Nanobody variants against adenosylcobinamide amidohydrolase

The target is adenosylcobinamide amidohydrolase from Brevibacillus: MQFIKDWYLDVNEKRVLIHYPKGFRACSSAVFGGGISEAKWVLNQYVGKSYLSDNPEEDIRRFVLQNQAIPEQTIGLLTAACVEDVGVSTLKGDEFELCAIVTTGVGNAARAGTVEQRYNAYAAGTINTVVFIDGNLTDGALVNAVITATEAKTIALAEMGISDGEGRGATGTTTDAIVVAATCDQSHYQSVHPYAGTATNLGHAIACAVRDATRMALTHELNRKERRSAE

The starting nanobody, numbered sequentially along its chain, is: QLQLVESGGGLVQPGGSLRLSCEASGFPISFLLMGWYRQAPGKQRELVAFIDVFDTIRYADSVKGRFTISRDNAKNTVYLQMNSLRPEDTAIYYCAAIRFDGGEPRRYWGKGTPVTVSS

Structure prediction before any mutation:
Amino acid sequence: MQFIKDWYLDVNEKRVLIHYPKGFRACSSAVFGGGISEAKWVLNQYVGKSYLSDNPEEDIRRFVLQNQAIPEQTIGLLTAACVEDVGVSTLKGDEFELCAIVTTGVGNAARAGTVEQRYNAYAAGTINTVVFIDGNLTDGALVNAVITATEAKTIALAEMGISDGEGRGATGTTTDAIVVAATCDQSHYQSVHPYAGTATNLGHAIACAVRDATRMALTHELNRKERRSAE
Amino acid sequence: QLQLVESGGGLVQPGGSLRLSCEASGFPISFLLMGWYRQAPGKQRELVAFIDVFDTIRYADSVKGRFTISRDNAKNTVYLQMNSLRPEDTAIYYCAAIRFDGGEPRRYWGKGTPVTVSS
């Protein structure tokens, strides 16, 4: 079922793929097509937990082509998380509709500012958060939305009691990434959202959707691992 | 630290009903996988019922239609309503909570509450 007008969301065991043929504007930490950019696809592609690469851009480009997308119009993420555990949460509000799509794995859970082992090579993300917004956002609102989504992810981990390897409350993993995309499609909505902080209607919806999607993904992972150990 | 205390066990006749309670402290159950397990004399501990963070429920085949798991997040308590009890349901019933610890699931157990179904 399609609940954001003119978009396509496809999830399988290997990846999350979003296509918005009209194009969207995004703010992201993605290694492929990241920063503030315009695109038509978001890809979050599964790779194994042992994935390490000194050229992740070429790996992502290959996956993009395998998914019949156009690399120059794609924001690409790699995940070590099991994509079947994906959390998806949707909210509709005044002059927007959004979907949070989260893949999680907490084997490398970490507390920001306390990680002792550091490295230069890219590793696949274990919490990758995608927020796709049908709505008109300024660039400042896109950055604000990244802040809000990060806060919501962190609270979801805290609520579920996720700790780092030293028993301290985790704030994420060593390899988190976030994509916030906005359609900016005035044929759908007219009002512009200049802010996305937690006290705005848009920011509140982002926080709720990301918190719920993150909790959902963690619960799916826990269920799968518990079911496997019980068998 | 998470602690679980079961209550409501006892002696009941076949066809009867009991309601078990598991009160948790130290962590909100709204963020835990919660379950009931049982262990009959000379047998392995087995899953009876399970409820996850989103109220998705799973039952052992042997209790489907007779047992109902539920939770009250405000009281931090999980329940097992056991109806149409049979002598085969005689066991010590354990509450379990499951969460991540170091990236892997970990079970926390209560001490158990005995249930005897006998005429």

All structures and binding outcomes here are computed predictions, not measurements.

What happens when the binder's CDR3 takes the replacement P105->N?

Result: Predicted binding is weaker, and the starting design remains the incumbent. Proline rests against target L222 and K225. With asparagine there is no reliable pose, so contacts cannot settle the cause.

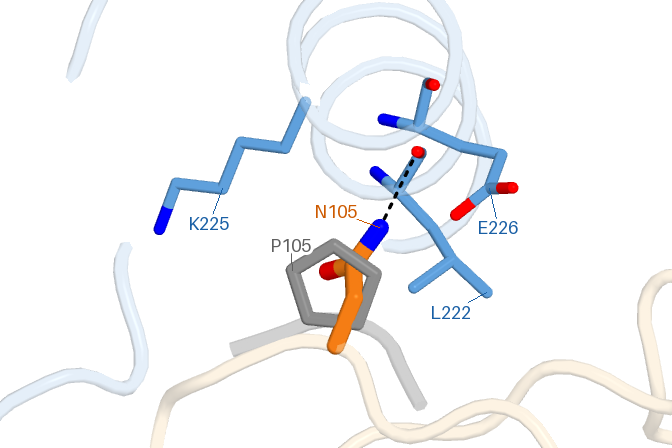
P105->N, with the old side chain gray, the new one orange, and target L222, K225 and E226 blue. Throughout, dashed lines are the polar contacts of just the one model drawn; the description keeps to bonds found in a majority of the models.

In CDR2, how does F54->M fare, trading a ring for a flexible chain?

Result: It is predicted to be helpful, and this design becomes the incumbent. Both side chains lie against target R215, M216 and T219. Since the partners are unchanged, methionine may simply fit this helical surface more comfortably.

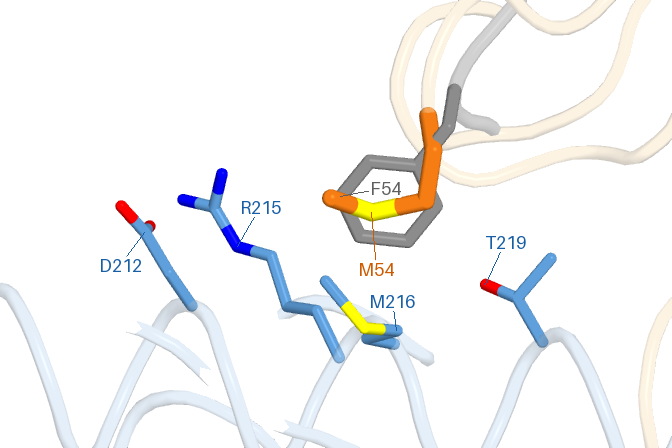
F54->M beside target R215, M216 and T219.

What does R107->G do in CDR3?

Result: It brings a predicted loss and is dropped. Arginine forms a salt bridge with target E226, while glycine makes no lasting contact. Losing that charge pair is the likely cost.

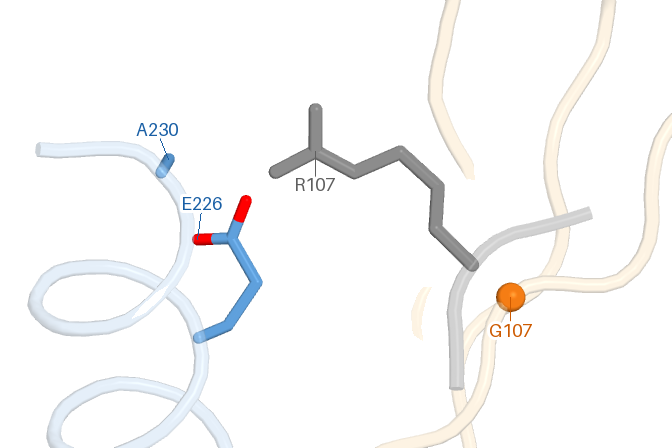
R107->G near target E226 and A230.

How about D52->Q, which makes a CDR2 side chain longer and neutral?

Result: Predicted binding is much weaker, so aspartate stays. Both residues hydrogen-bond to target N223, but glutamine leans on N223 in place of T219. Binder M54 also loses target T219, and binder F27 loses target M160, suggesting that the extra length disturbs the wider fit.

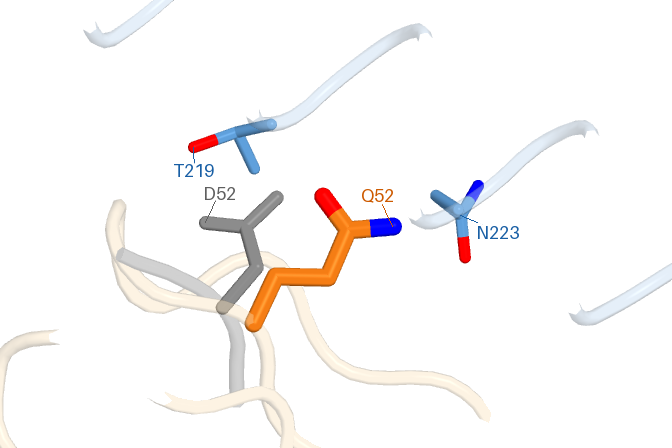
D52->Q with target T219 and N223.

With M54 now in the binder, what comes of P105->N?

Result: The predicted loss is large, and proline is retained. Here it sits against target K225 and E226, while the asparagine design again cannot be placed with confidence. Proline's ring may help hold CDR3 in shape, though that is an inference.

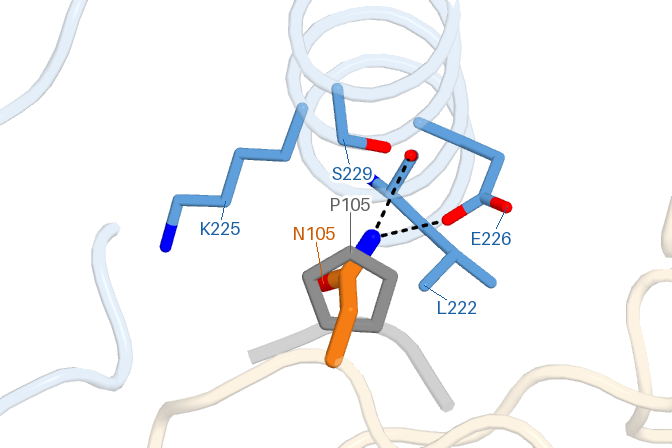
P105->N alongside target L222, K225, E226 and S229.

Suppose CDR3 swaps a charged residue for a branched, nonpolar one with R99->I. What follows?

Result: The replacement is predicted to be harmful and is set aside. Arginine hydrogen-bonds to the backbone of target G161, whereas isoleucine only grazes target L222. Binder P105 gains contact with L222, apparently too little to compensate.

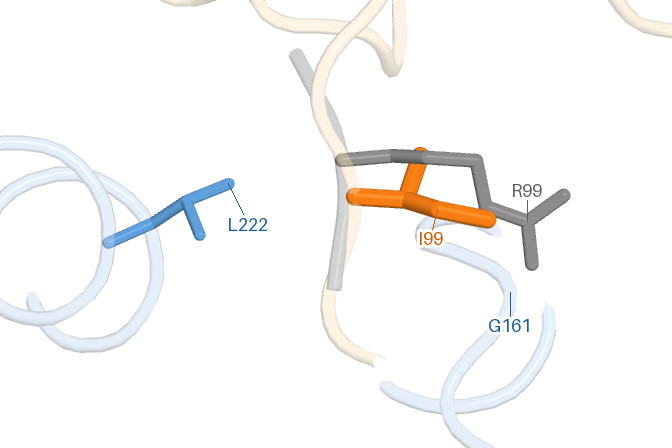
R99->I near target G161 and L222.

Over in CDR1, what is the effect of S30->R?

Result: Predicted binding is stronger, and R30 joins M54 in the incumbent. Serine has no stable partner, and arginine ends up close to target R215. Like charges ordinarily repel, so the contacts do not explain this gain.

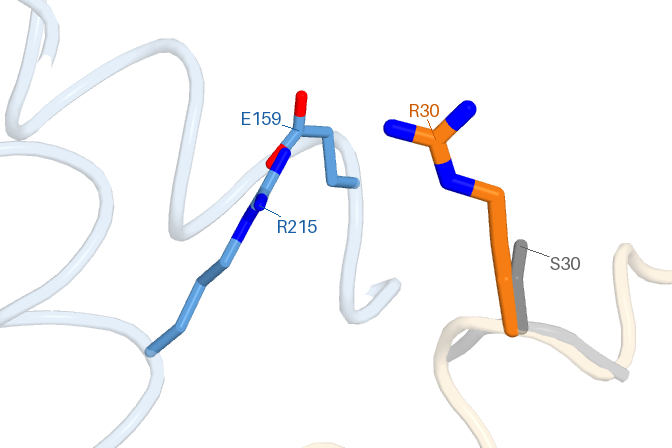
S30->R beside target E159 and R215.

How does the shorter, branched side chain of M54->V do in CDR2?

Result: It gives a large predicted loss, and methionine stays. Methionine reaches target R215, M216 and T219, while valine keeps no consistent contact. It is probably too short to span the gap to the helix.

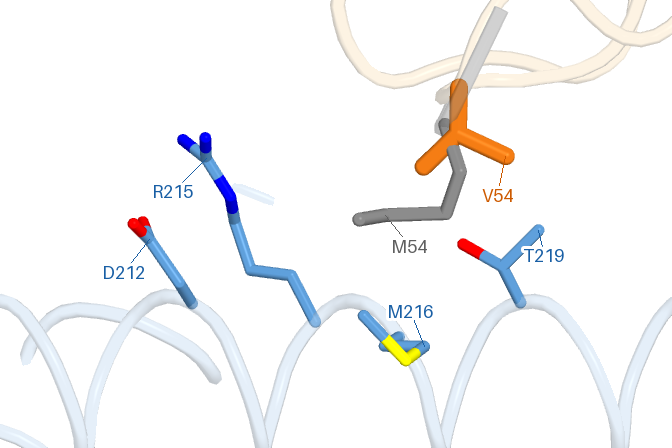
M54->V with target R215, M216 and T219.

What if CDR3 receives an aromatic ring through R99->Y?

Result: Predicted binding is far weaker, leaving the incumbent in place. The hydrogen bond to the target's G161 backbone gives way to a glancing touch on L222. Binder Y37 gains a hydrogen bond to target E226 and binder F50 meets target N223, but binder F27 and M54 lose target M160 and R215, respectively. As with isoleucine, new contacts seem unable to replace arginine's hold on the target loop.

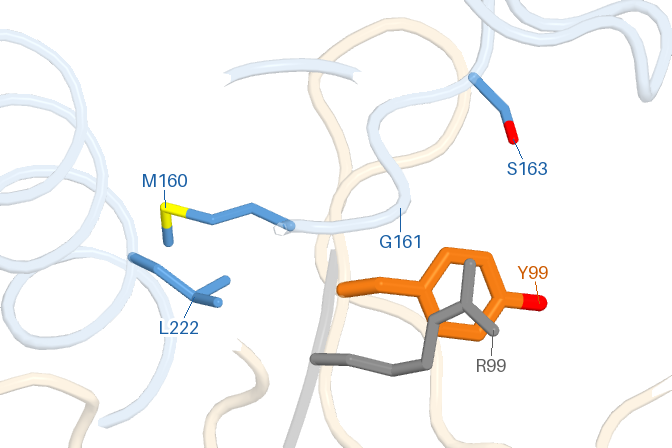
R99->Y among target M160, G161, S163 and L222.

And what does a tyrosine do in CDR2, as D52->Y?

Result: This design shows a predicted loss and is not kept. Aspartate touches target T219 and hydrogen-bonds to N223, whereas tyrosine lies against target E159, M160 and R215 in a different binding pose. Taken with the glutamine result, this suggests that the original arrangement suits a short side chain.

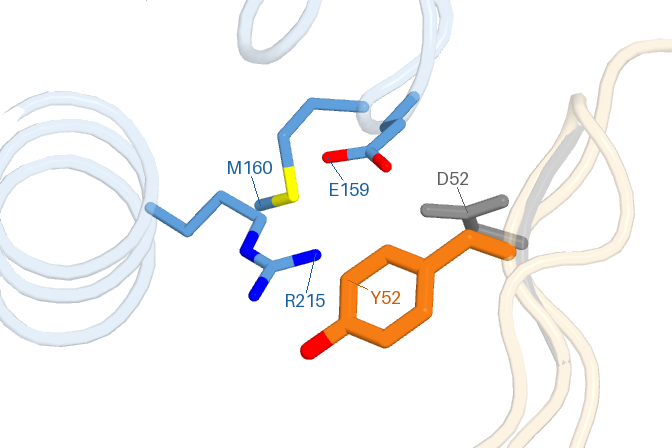
D52->Y with target E159, M160 and R215, the old binder overlaid on the new pose.

Does it matter if CDR1 gains a hydroxyl through F31->Y?

Result: The change is predicted to be harmful, so phenylalanine remains. Its ring contacts target E159, M160 and R215, and tyrosine keeps E159 and M160 but not R215. Binder M54 loses R215 too, although binder R58 gains a salt bridge to target E226. The hydroxyl may be awkward to accommodate in this patch.

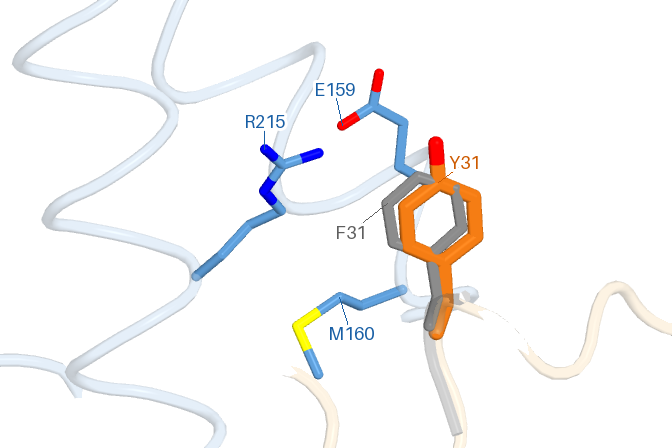
F31->Y beside target E159, M160 and R215.

Back in CDR2, where does M54->L land?

Result: It yields a predicted gain, and the incumbent now carries L54 with R30. Leucine holds target M216 and T219 but gives up R215, so the contacts alone do not explain the gain. Longer than valine, smaller than phenylalanine and less flexible than methionine, it may balance reach and fit.

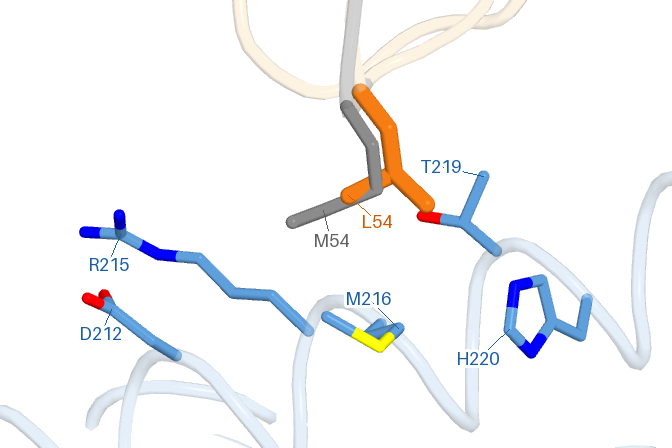
M54->L near target R215, M216, T219 and H220.

How does the smaller, polar ring of F31->H fare in CDR1?

Result: Predicted binding is weaker, and the incumbent stands. Histidine keeps phenylalanine's contacts with target E159 and M160, and hydrogen-bonds to R215 instead of resting against it. With tyrosine also losing, the site appears to prefer a nonpolar ring, which can lie along the carbon stretches of charged side chains.

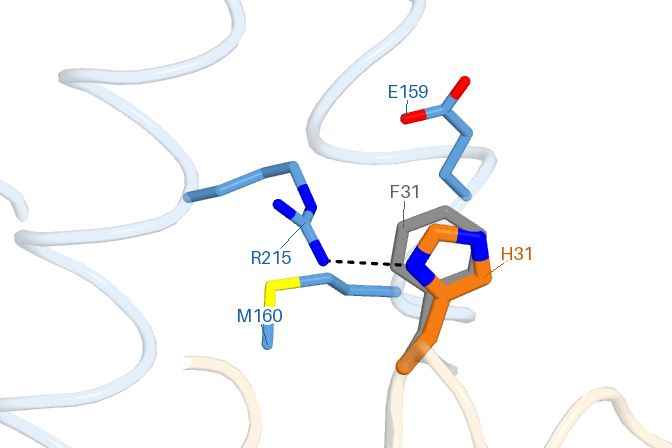
F31->H with target E159, M160 and R215.

What comes of adding a methyl group to CDR3 with G103->A?

Result: It is predicted to be harmless but offers no advantage, so glycine stays. Both residues hydrogen-bond to target K225 through their backbone, which presumably explains why a small side chain matters little.

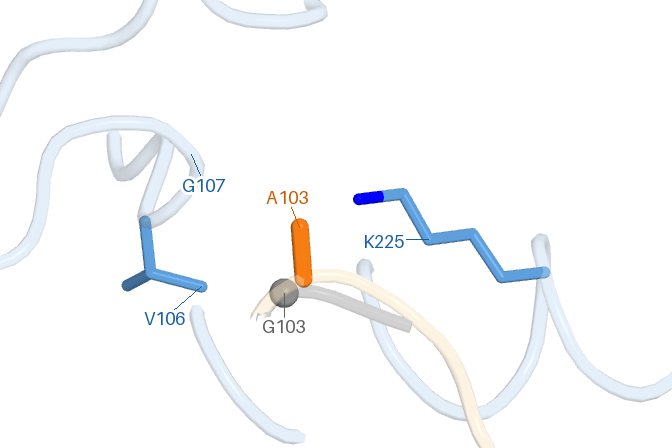
G103->A near target V106, G107 and K225.

What happens when R30->Q removes a positive charge from CDR1?

Result: Predicted binding is about the same, and arginine is kept. Glutamine ends the close approach of like charges at target R215 and finds no steady partner. Because it does about as well as arginine, the earlier gain over serine probably does not depend on charge.

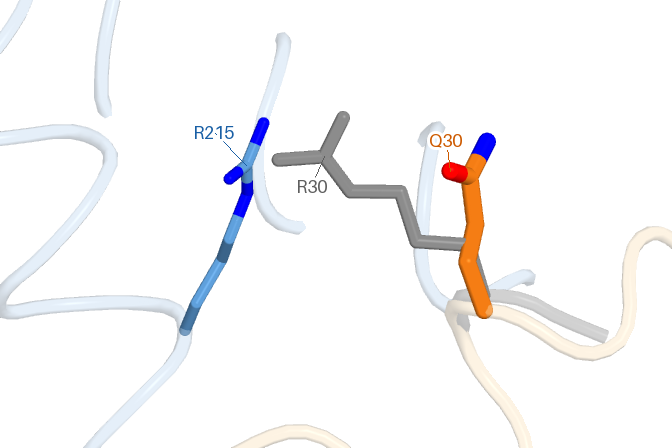
R30->Q beside target R215.

How does the binder respond to R58->N in CDR2?

Result: The replacement is predicted to be neutral and is not carried forward. Arginine brushes target E226 and R227, and asparagine only R227. Elsewhere, binder L33 meets target E226, binder Y37 hydrogen-bonds to it, and binder L47 reaches target A230. Meanwhile, binder I98, G103 and P105 lose their respective links to target L222, K225 and E226. These shifts may roughly cancel.

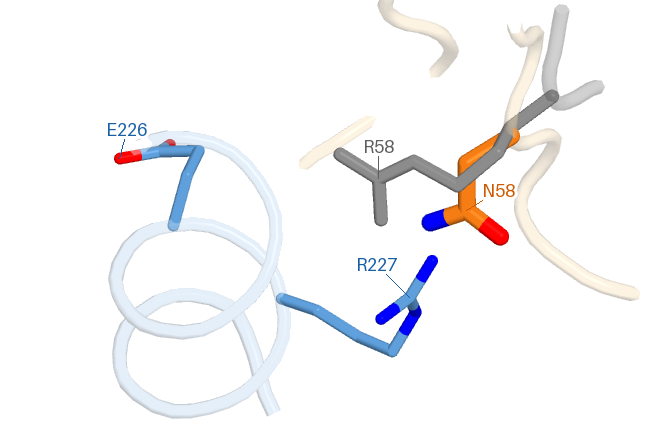
R58->N with target E226 and R227.

The best design overall carries S30->R and F54->L, and its sequence is: QLQLVESGGGLVQPGGSLRLSCEASGFPIRFLLMGWYRQAPGKQRELVAFIDVLDTIRYADSVKGRFTISRDNAKNTVYLQMNSLRPEDTAIYYCAAIRFDGGEPRRYWGKGTPVTVSS

Its predicted binding is much stronger than that of the start, and its interface is modelled with confidence.

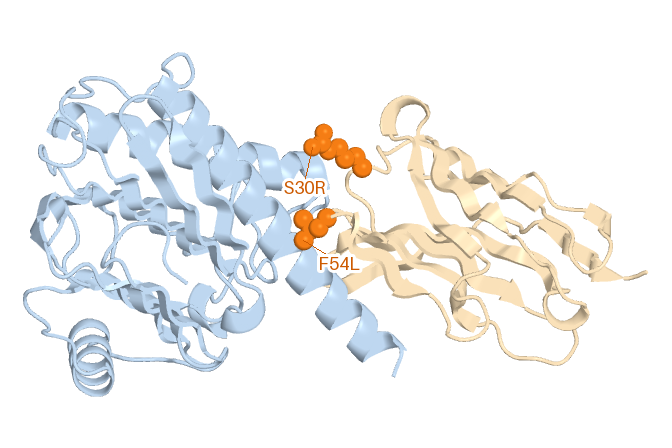
The whole final complex, with the target pale blue, the binder pale orange, and side chains that differ from the start as orange spheres.

So what does this target want from a binder? The predictions favor nonpolar packing along its helix from R215 to E226 and around E159 to G161, secured by specific polar links. On the binder, that means a medium-sized nonpolar residue at 54, leucine being the best tried, along with phenylalanine at 31 and proline at 105. The polar links come from a short aspartate at 52 for target N223, arginine at 99 for the target's G161 backbone, and arginine at 107 for target E226. Binder F27, L33, V53, I98 and F100 supply further packing, though no replacement tests them.

At binder position 30, the predictions favor arginine over serine, with glutamine about as good, and they tolerate alanine at 103 and asparagine at 58. They argue against valine at 54, more polar rings at 31, larger residues at 52, asparagine at 105, and giving up the arginine at either 99 or 107.